# Fitting a nanobody to the acidic helices of a DUF309 protein

How does a binder grip a surface where oily and charged side chains sit side by side? The DUF309 domain-containing protein from Rhodobacterales posed that problem, with leucines and phenylalanines among glutamates, aspartates and arginines. Covering hydrocarbon tends to help binding, but covering a charge costs it its water and usually calls for a polar partner.

All structures and shifts in binding described here came from computation, not measurement.

The target sequence: MPALIYPDYAYVPGRTPRHPESLFEALRKSVGADGIPERLMETPAWIAGLSYLEEGFFWEAHEVLEPVWVALAPGSDERELVQALIQLANACLKREMGRPQAVLRICEKTRAHLNSIRVARVMGQSLSDLQETVQALENQAHRDMPNWQENAK

The starting nanobody: QVQLQESGGGLVQAGGSLRLSCAASGNLFFLSDLGWYRQAPGKERELVAGIDIDERTNYADSVKGRFTISRDNAKNTVYLQMNSLKPEDTAVYYCAVKRKSILRAGSSSEYWGQGTQVTVSS

Predicted complex (target, then binder):
């Protein structure tokens, strides 16, 4: 069984070295092909992906969540949720890279995925909690925009 | 994990000014509520100033108009500008970071700096 890995640093393109390519291979390969959400939630990839998100390892979260997303059925709420989690990780990564316009664009896409889900909770994740986080990230990105001094009074 | 490093403390005469800085390492500073607390000998730690993720501020009555909290999310740093210092401001000053959860809105983790001494002589 693959062990959960916390790298010494979170990869941020342009600011840190890249991780060795093989570092996450065991986690990624922990995802089978069966696509059953309850089984996917037991995989090291899923468990690590959520932990990486919460601890600010955004690129790493994307890497290990991608095979979970691939395994889920197209059109399912579960696949929409995991896609939203991946996009949230991407938005946070762009925030770390100092790219507020990209953050806004990705937050809009993230919200669209979340809005397509009509139930309160999917794969253990609260939709309203995720939407609240997306809103907070979006609000900060607006403040971070160059010349956002706004012309309003 | 979040590591906090305060700086800017020291000895100053009454009426003087100091600027405290608290640099945070680690991730997710931008999703954190931030605060400065102080503790004088024999007293309980008290909130001096806070600033939330939306940059809304709050101050203890004893420091209103004299102290200003600010944040620089690009530098992962929170500041406390202390003007018109009084001997009763003498204390160890701590920065605190309340990091919000990305997945569970309303959950947070709290981190504290080691503190920096501010001494105001009359």
């Amino acid at each position: 069984m693959p062990a959960l890995i916390y790298p010494d640093y979170a990869y941020v393109p342009g600011r840190t070295p890249r991780h060795p390519e093989s570092l996450f291979e065991a986690l990624r390969k922990s995802v089978g092909a069966d696509g059953i959400p309850e089984r996917l939630m037991e995989t090291p990839a899923w468990i690590a992906g959520l932990s990486y998100l919460e601890e600010g390892f955004f690129w790493e979260a994307h890497e290990v969540l991608e095979p979970v997303w691939v395994a889920l059925a197209p059109g399912s709420d579960e696949r929409e949720l995991v896609q939203a989690l991946i996009q949230l990780a991407n938005a946070c990564l762009k925030r770390e890279m100092g790219r507020p316009q990209a953050v806004l664009r990705i937050c809009e896409k993230t919200r669209a995925h979340l809005n397509s889900i009509r139930v309160a909770r999917v794969m253990g994740q609260s939709l309203s909690d995720l939407q609240e986080t997306v809103q907070a990230l979006e609000n900060q990105a607006h403040r971070d925009m160059p010349n956002w001094q706004e012309n309003a009074k | 994990q979040v590591q906090l490093q305060e700086s800017g403390g020291g000895l100053v005469q009454a009426g003087g000014s100091l600027r405290l800085s608290c640099a945070a390492s680690g991730n997710l500073f931008f999703l954190s509520d931030l605060g400065w607390y102080r503790q004088a000998p024999g007293k309980e730690r008290e909130l001096v100033a806070g600033i939330d993720i939306d940059e809304r501020t709050n101050y203890a009555d004893s420091v209103k108009g004299r102290f200003t909290i600010s944040r620089d999310n690009a530098k992962n740093t929170v500041y406390l500008q202390m003007n018109s210092l009084k001997p009763e401001d003498t204390a160890v000053y701590y920065c605190a970071v309340k990091r919000k959860s990305i997945l569970r809105a309303g959950s947070s983790s709290e981190y504290w700096g080691q503190g920096t001494q501010v001494t105001v002589s009359s």

Numbering runs sequentially along each chain, without an antibody scheme. Each mutant was built on and compared with the best design so far, called the reference. Changes were always in the binder, mostly in its loops CDR1, CDR2 and CDR3.

## Mutant 1

Changing leucine 31 to glycine and serine 109 to lysine was predicted to improve binding. In CDR1, Leu31 had only grazed the target's Ala136 and Gln140, and glycine grazed Arg95 instead. In CDR3, Ser109 had no steady partner, whereas lysine formed a salt bridge with the target's Glu55. That charge pair plausibly helped, though neither change was tested alone. This became the reference.

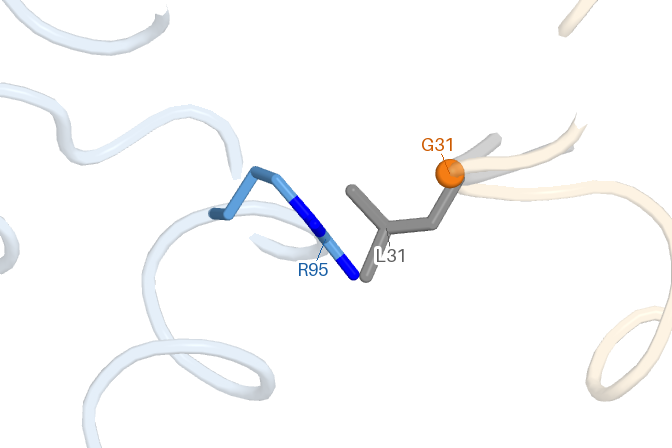
Leucine 31 to glycine near the target's Arg95, with the old binder laid onto the new pose (old side chain gray, new orange, target blue). These views use one predicted model apiece and draw its polar contacts as dashes; some don't hold up in repeat predictions, and the text doesn't count them.

## Mutant 2

Leucine 28 to tyrosine, phenylalanine 30 to tryptophan, aspartate 54 to glutamate and isoleucine 102 to valine were together predicted to impair binding severely. The new aromatics kept their predecessors' contacts. Lengthening CDR2's Asp54 lost its salt bridge to the target's Arg143 and hydrogen bond to Gln140. In CDR3, the smaller valine no longer packed against the target's Phe58 and Thr133. Either loss could have mattered.

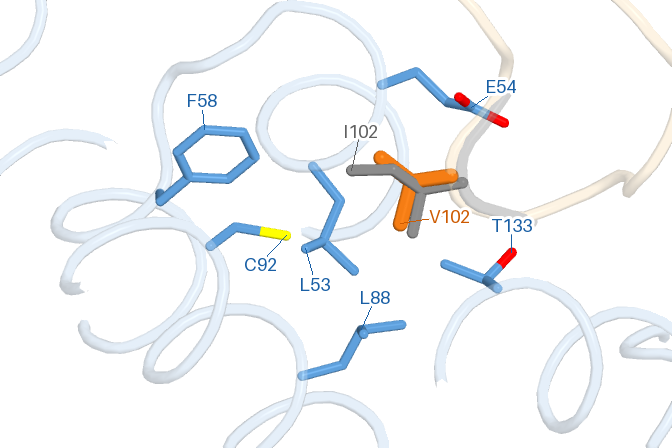
Isoleucine 102 to valine among the target's Leu53, Phe58, Leu88 and Thr133.

## Mutant 3

A large predicted impairment of binding followed from asparagine 27 to aspartate, glycine 31 to serine, lysine 100 to leucine and serine 101 to tryptophan. No reliable pose emerged. Asn27 had hydrogen-bonded to the backbone of the target's Glu55, and Ser101 to the target's Glu54. Aspartate lacks asparagine's donor group, and tryptophan may have been too bulky.

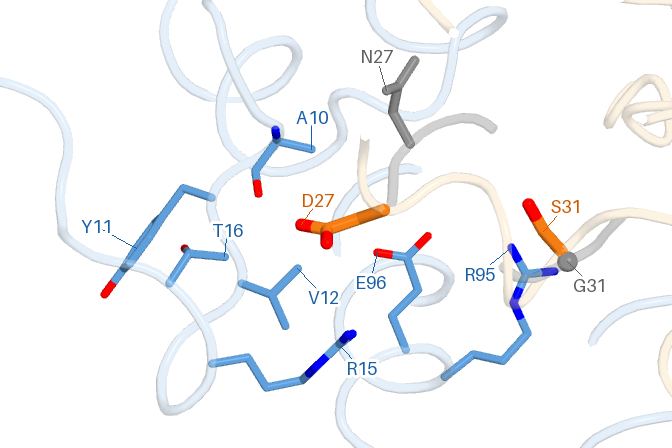
Asparagine 27 to aspartate and glycine 31 to serine, laid onto the reference pose near the target's Val12, Arg15, Arg95 and Glu96.

## Mutant 4

This mutant combined leucine 28 to proline, lysine 100 to arginine, isoleucine 102 to glycine and alanine 105 to glycine. Predicted binding was greatly impaired, and the model could not place the binder confidently. Ile102 had nestled against the target's Leu53, Phe58, Leu88 and Thr133, and Ala105 against Asp129 and Glu132. The glycines probably stripped away that packing and loosened CDR3.

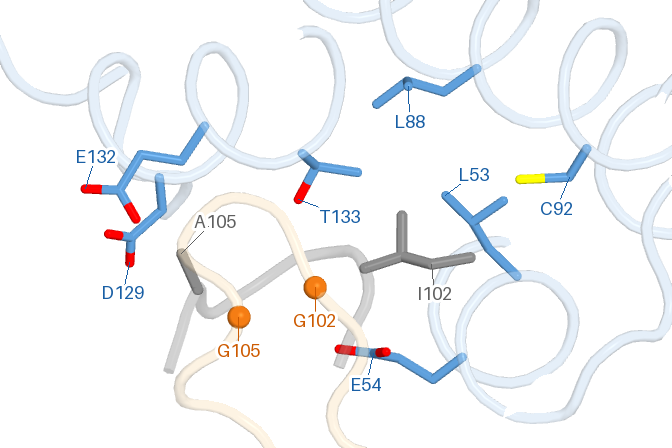
Isoleucine 102 and alanine 105 to glycine, laid onto the reference pose by the target's Leu53, Leu88, Asp129 and Glu132.

## Mutant 5

Leucine 103 to glutamate with alanine 105 to methionine was predicted to impair binding sharply, leaving the pose uncertain. Leu103 had rested on the target's Leu50 and Glu54, so glutamate would bring charge to an oily contact beside another acid. Methionine may also have crowded the target's Asp129 and Glu132.

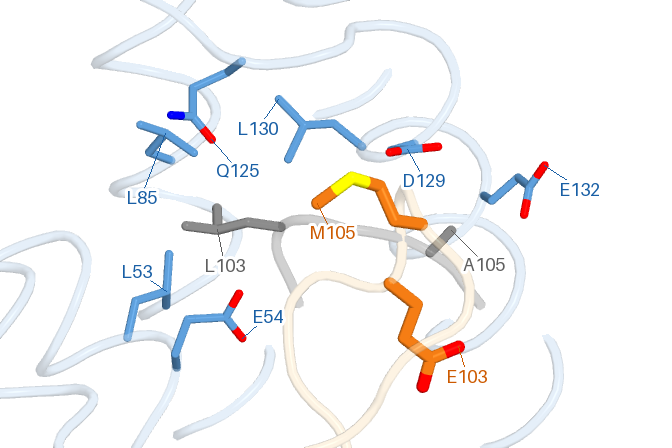
Leucine 103 to glutamate and alanine 105 to methionine, laid onto the reference pose near the target's Leu53, Glu54, Asp129 and Glu132.

## Mutant 6

With arginine 99 to glycine and alanine 105 to proline, predicted binding improved. Glycine gave up a hydrogen bond to the backbone of the target's Glu54. Proline kept alanine's packing on the target's Asp129 and Glu132, perhaps while stiffening CDR3. The pose shifted, bringing the binder's framework Val2 onto the target's Glu55 and Phe57 but breaking the salt bridge to Arg143. Both changes were carried forward.

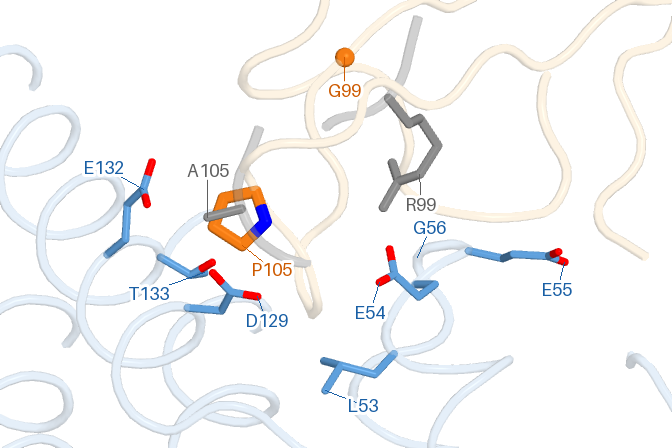
Alanine 105 to proline and arginine 99 to glycine, with the target's Glu54, Asp129 and Glu132.

## Mutant 7

Phenylalanine 30 to glutamate, leucine 34 to valine, glycine 99 to arginine and serine 101 to glutamine were jointly predicted to improve binding. Glu30 kept the packing on the target's Arg95 and turned packing on Gln140 into a hydrogen bond. The binder's Asp54 regained the target's Arg143, and framework Ser25 met the target's Phe57.

These gains apparently outweighed some costs: Glu30 sat near the target's Asp144, Arg99 near the target's Arg95, and Gln101 lost serine's hydrogen bond. Position 34 had no steady contact either way. This became the reference.

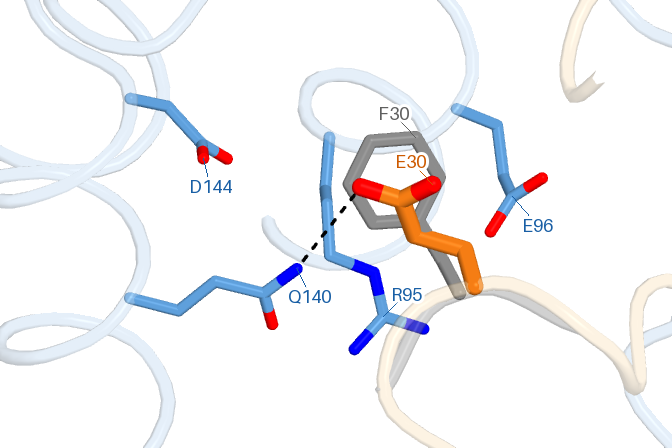
Phenylalanine 30 to glutamate beside the target's Arg95, Glu96, Gln140 and Asp144.

## Mutant 8

Arginine 99 to aspartate plus tyrosine 111 to serine was predicted to impair binding heavily, with no dependable pose. Aspartate removed a like charge near the target's Arg95 but added an acid near its Glu54. Tyr111 had both hydrogen-bonded to and packed against the target's Glu55, a reach that serine probably lacked.

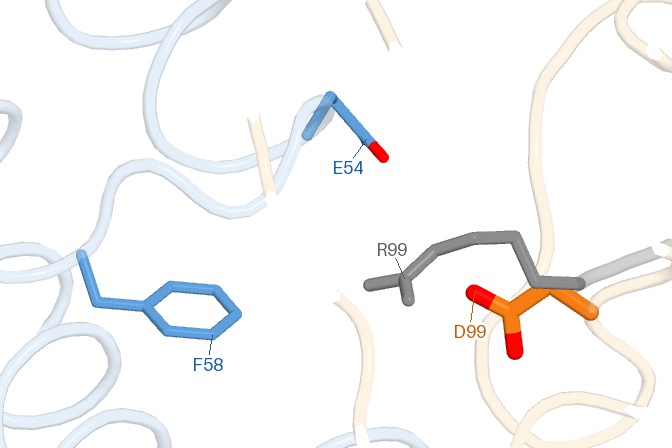
Arginine 99 to aspartate, laid onto the reference pose near the target's Glu54 and Phe58.

## Mutant 9

Changing arginine 104 to glycine and tyrosine 111 to glutamine greatly impaired predicted binding. Position 104 only brushed the target before and after. Glutamine kept the hydrogen bond to the target's Glu55 but lost the packing, hinting that the ring mattered. New salt bridges from the binder's Arg99 to the target's Glu54 and Glu55 did not compensate.

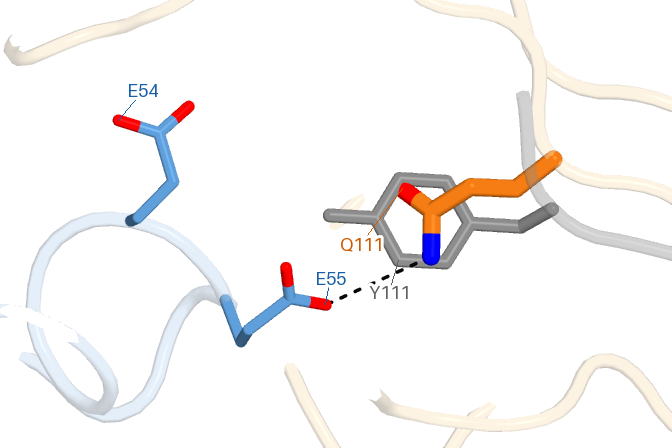
Tyrosine 111 to glutamine beside the target's Glu54 and Glu55.

## Mutant 10

Leucine 28 to isoleucine and arginine 104 to lysine left predicted binding essentially unchanged. Both preserved their chemistry: isoleucine still packed on the target's Glu55, and lysine still skimmed Glu54 and Asp129. The reference was retained.

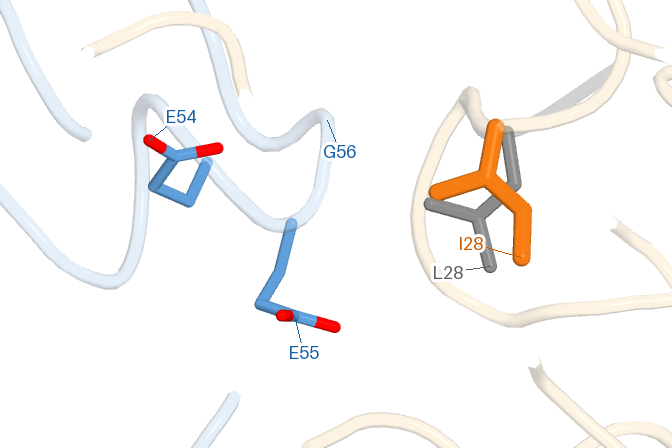
Leucine 28 to isoleucine next to the target's Glu54, Glu55 and Gly56.

## Mutant 11

Glycine 26 to serine, paired with arginine 99 to histidine, was predicted to impair binding markedly, and the pose was unresolved. Gly26 had lightly touched the target's Ala10, Glu55, Gly56 and Phe57, perhaps leaving no room for a side chain. Histidine's share was unclear.

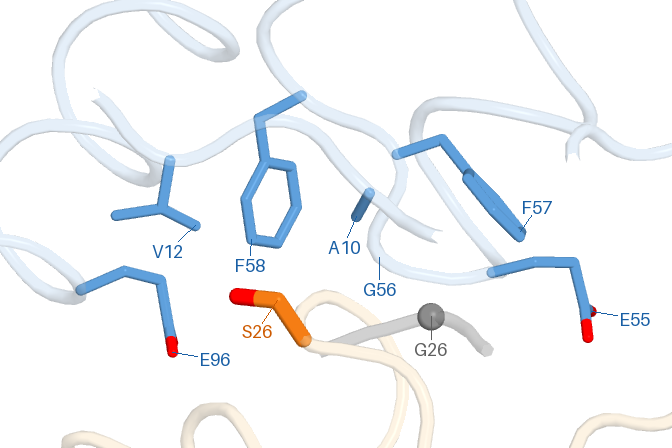
Glycine 26 to serine, laid onto the reference pose among the target's Ala10, Glu55, Gly56 and Phe57.

## Mutant 12

Aspartate 54 to glutamate, arginine 99 to valine, leucine 103 to serine and tyrosine 111 to serine brought a steep predicted impairment of binding. No convincing pose was found. The serines likely forfeited packing on the target's Leu50, Glu54 and Glu55, while the longer acid risked the bridge to Arg143.

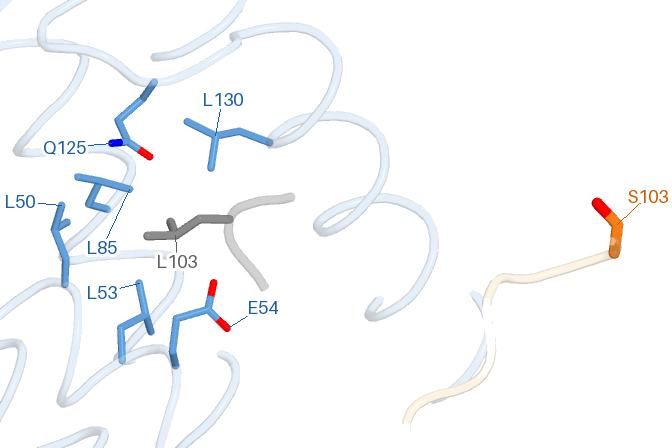
Leucine 103 to serine, laid onto the reference pose near the target's Leu50, Leu53 and Glu54.

## Mutant 13

Glycine 26 to proline and proline 105 to aspartate were predicted to impair binding drastically, leaving the binder's placement in doubt. Proline may have constrained a backbone that needed glycine's freedom. Aspartate would face the target's Asp129 and Glu132, inviting repulsion where Pro105 had packed.

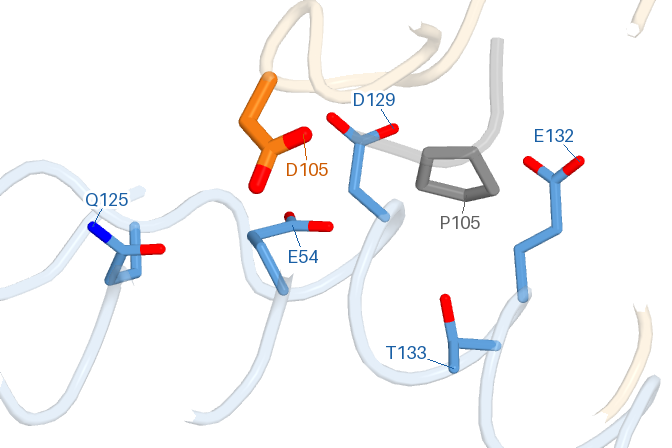
Proline 105 to aspartate, laid onto the reference pose by the target's Asp129 and Glu132.

## Mutant 14

Here the changes were asparagine 27 to leucine, leucine 28 to isoleucine, leucine 103 to phenylalanine and tyrosine 111 to phenylalanine. Predicted binding was badly impaired, without a trustworthy pose. Asn27 and Tyr111 lost the groups that had hydrogen-bonded to the target's Gly56 backbone and Glu55, respectively. Phe103 may also have been too large for leucine's place.

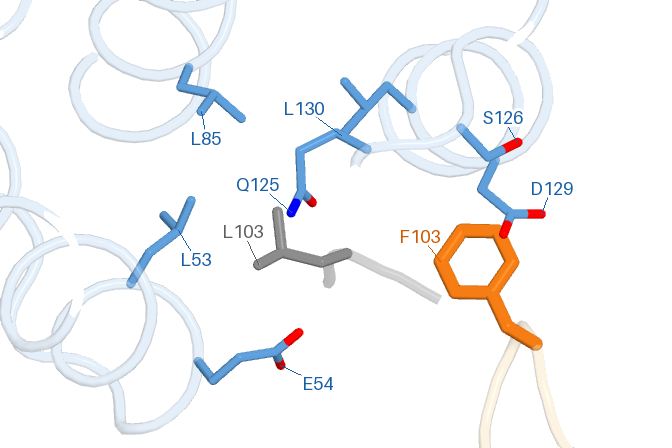
Leucine 103 to phenylalanine, laid onto the reference pose near the target's Leu53, Glu54, Leu85 and Leu130.

## Mutant 15

Isoleucine 102 to leucine with arginine 104 to leucine was predicted to impair binding strongly. Despite matching isoleucine in size, Leu102 lost the target's Phe58 and Leu88, along with backbone hydrogen bonds to Glu54 and Thr133. The binder's Leu103 also let go of the target's Glu54, and Leu104 had no steady contact. Side-chain branching may have helped seat the whole loop.

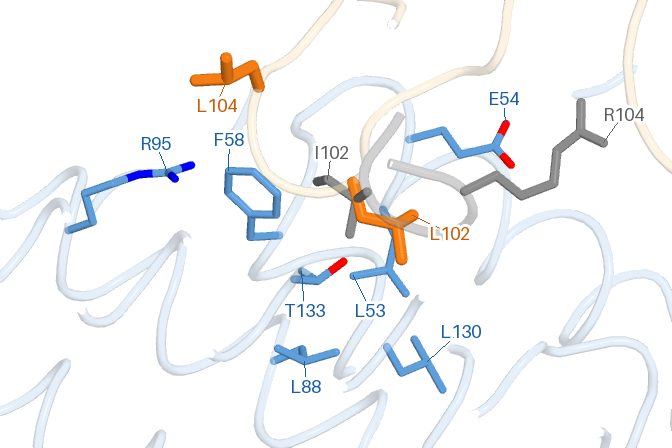
Isoleucine 102 to leucine and arginine 104 to leucine, with the target's Leu53, Glu54, Phe58, Leu88 and Thr133.

## Mutant 16

Arginine 104 to threonine and proline 105 to isoleucine produced a large predicted impairment of binding. The contacts explained little: threonine still brushed the target, and isoleucine kept proline's packing while adding a backbone hydrogen bond to the target's Asp129. The binder's Ile102 did lose the target's Phe58.

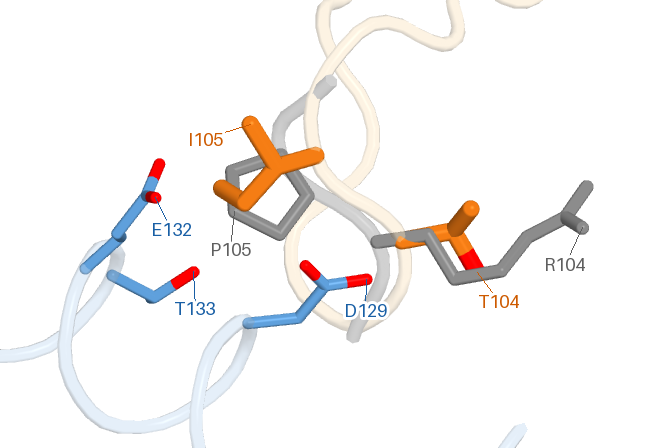
Proline 105 to isoleucine and arginine 104 to threonine by the target's Asp129, Glu132 and Thr133.

## Mutant 17

Leucine 28 to asparagine, glutamate 30 to phenylalanine, glutamine 101 to serine and arginine 104 to leucine were predicted to impair binding substantially. Asn28 only grazed the target's Glu55, and Phe30 traded the Gln140 hydrogen bond for packing on Glu96. Ser101 regained its bond to the target's Glu54, but framework contacts weakened. Leu104 removed a positive charge near target acids, another possible cost.

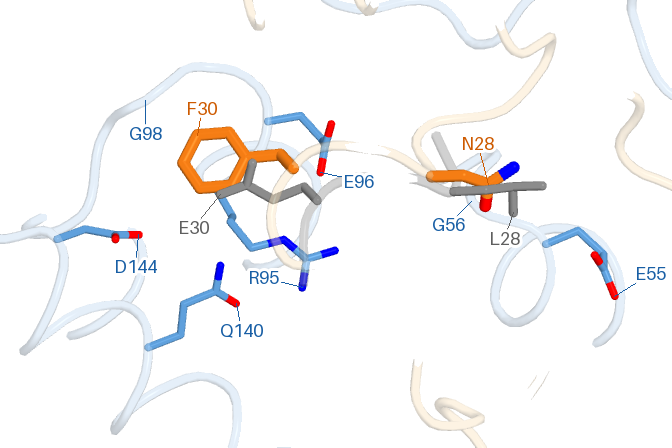
Glutamate 30 to phenylalanine and leucine 28 to asparagine near the target's Glu55, Arg95, Glu96 and Gln140.

## The best design

Mutant 7 finished best, with a confidently modelled interface and predicted binding far better than the start. It carried Glu30, Gly31, Val34, Gln101, Pro105 and Lys109, with the original Arg99 restored.

Its sequence: QVQLQESGGGLVQAGGSLRLSCAASGNLFEGSDVGWYRQAPGKERELVAGIDIDERTNYADSVKGRFTISRDNAKNTVYLQMNSLKPEDTAVYYCAVKRKQILRPGSSKEYWGQGTQVTVSS

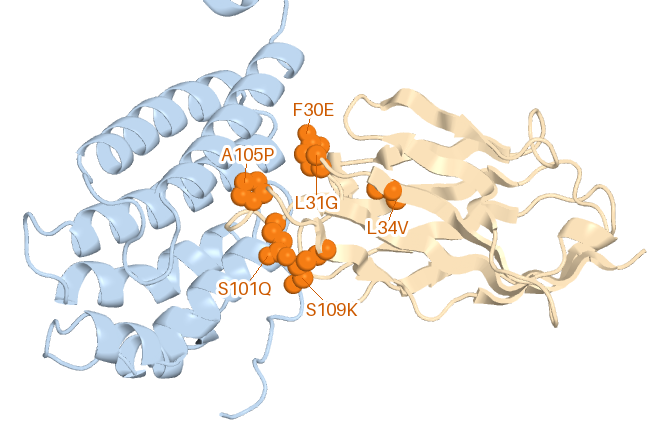
The final complex, with the target pale blue, the binder pale orange and side chains differing from the start as orange spheres.

## What this target wants

The predictions favored a closely fitted hydrophobic CDR3. Binder Ile102 packed against the target's Leu53, Phe58 and Leu88, and Leu103 against Leu50, with both backbones hydrogen-bonded to the target's Glu54. Compact, uncharged Pro105 suited the target's Asp129 and Glu132.

Around that core, they favored matched polar partners: Lys109 and Tyr111 for the target's Glu55, Asn27 for its Gly56 backbone, Glu30 for its Gln140 and the short Asp54 for its Arg143. The binder's Val2, Ser25 and an aliphatic residue at 28 added packing, while glycine at 26 and a positive charge at 104 looked worth keeping.

Since changes always came in groups, individual roles remain inferences. Still, the predictions argued against acids at binder positions 99, 103 and 105, against reshaping Ile102 or Leu103, and against removing either the ring or the hydroxyl of Tyr111.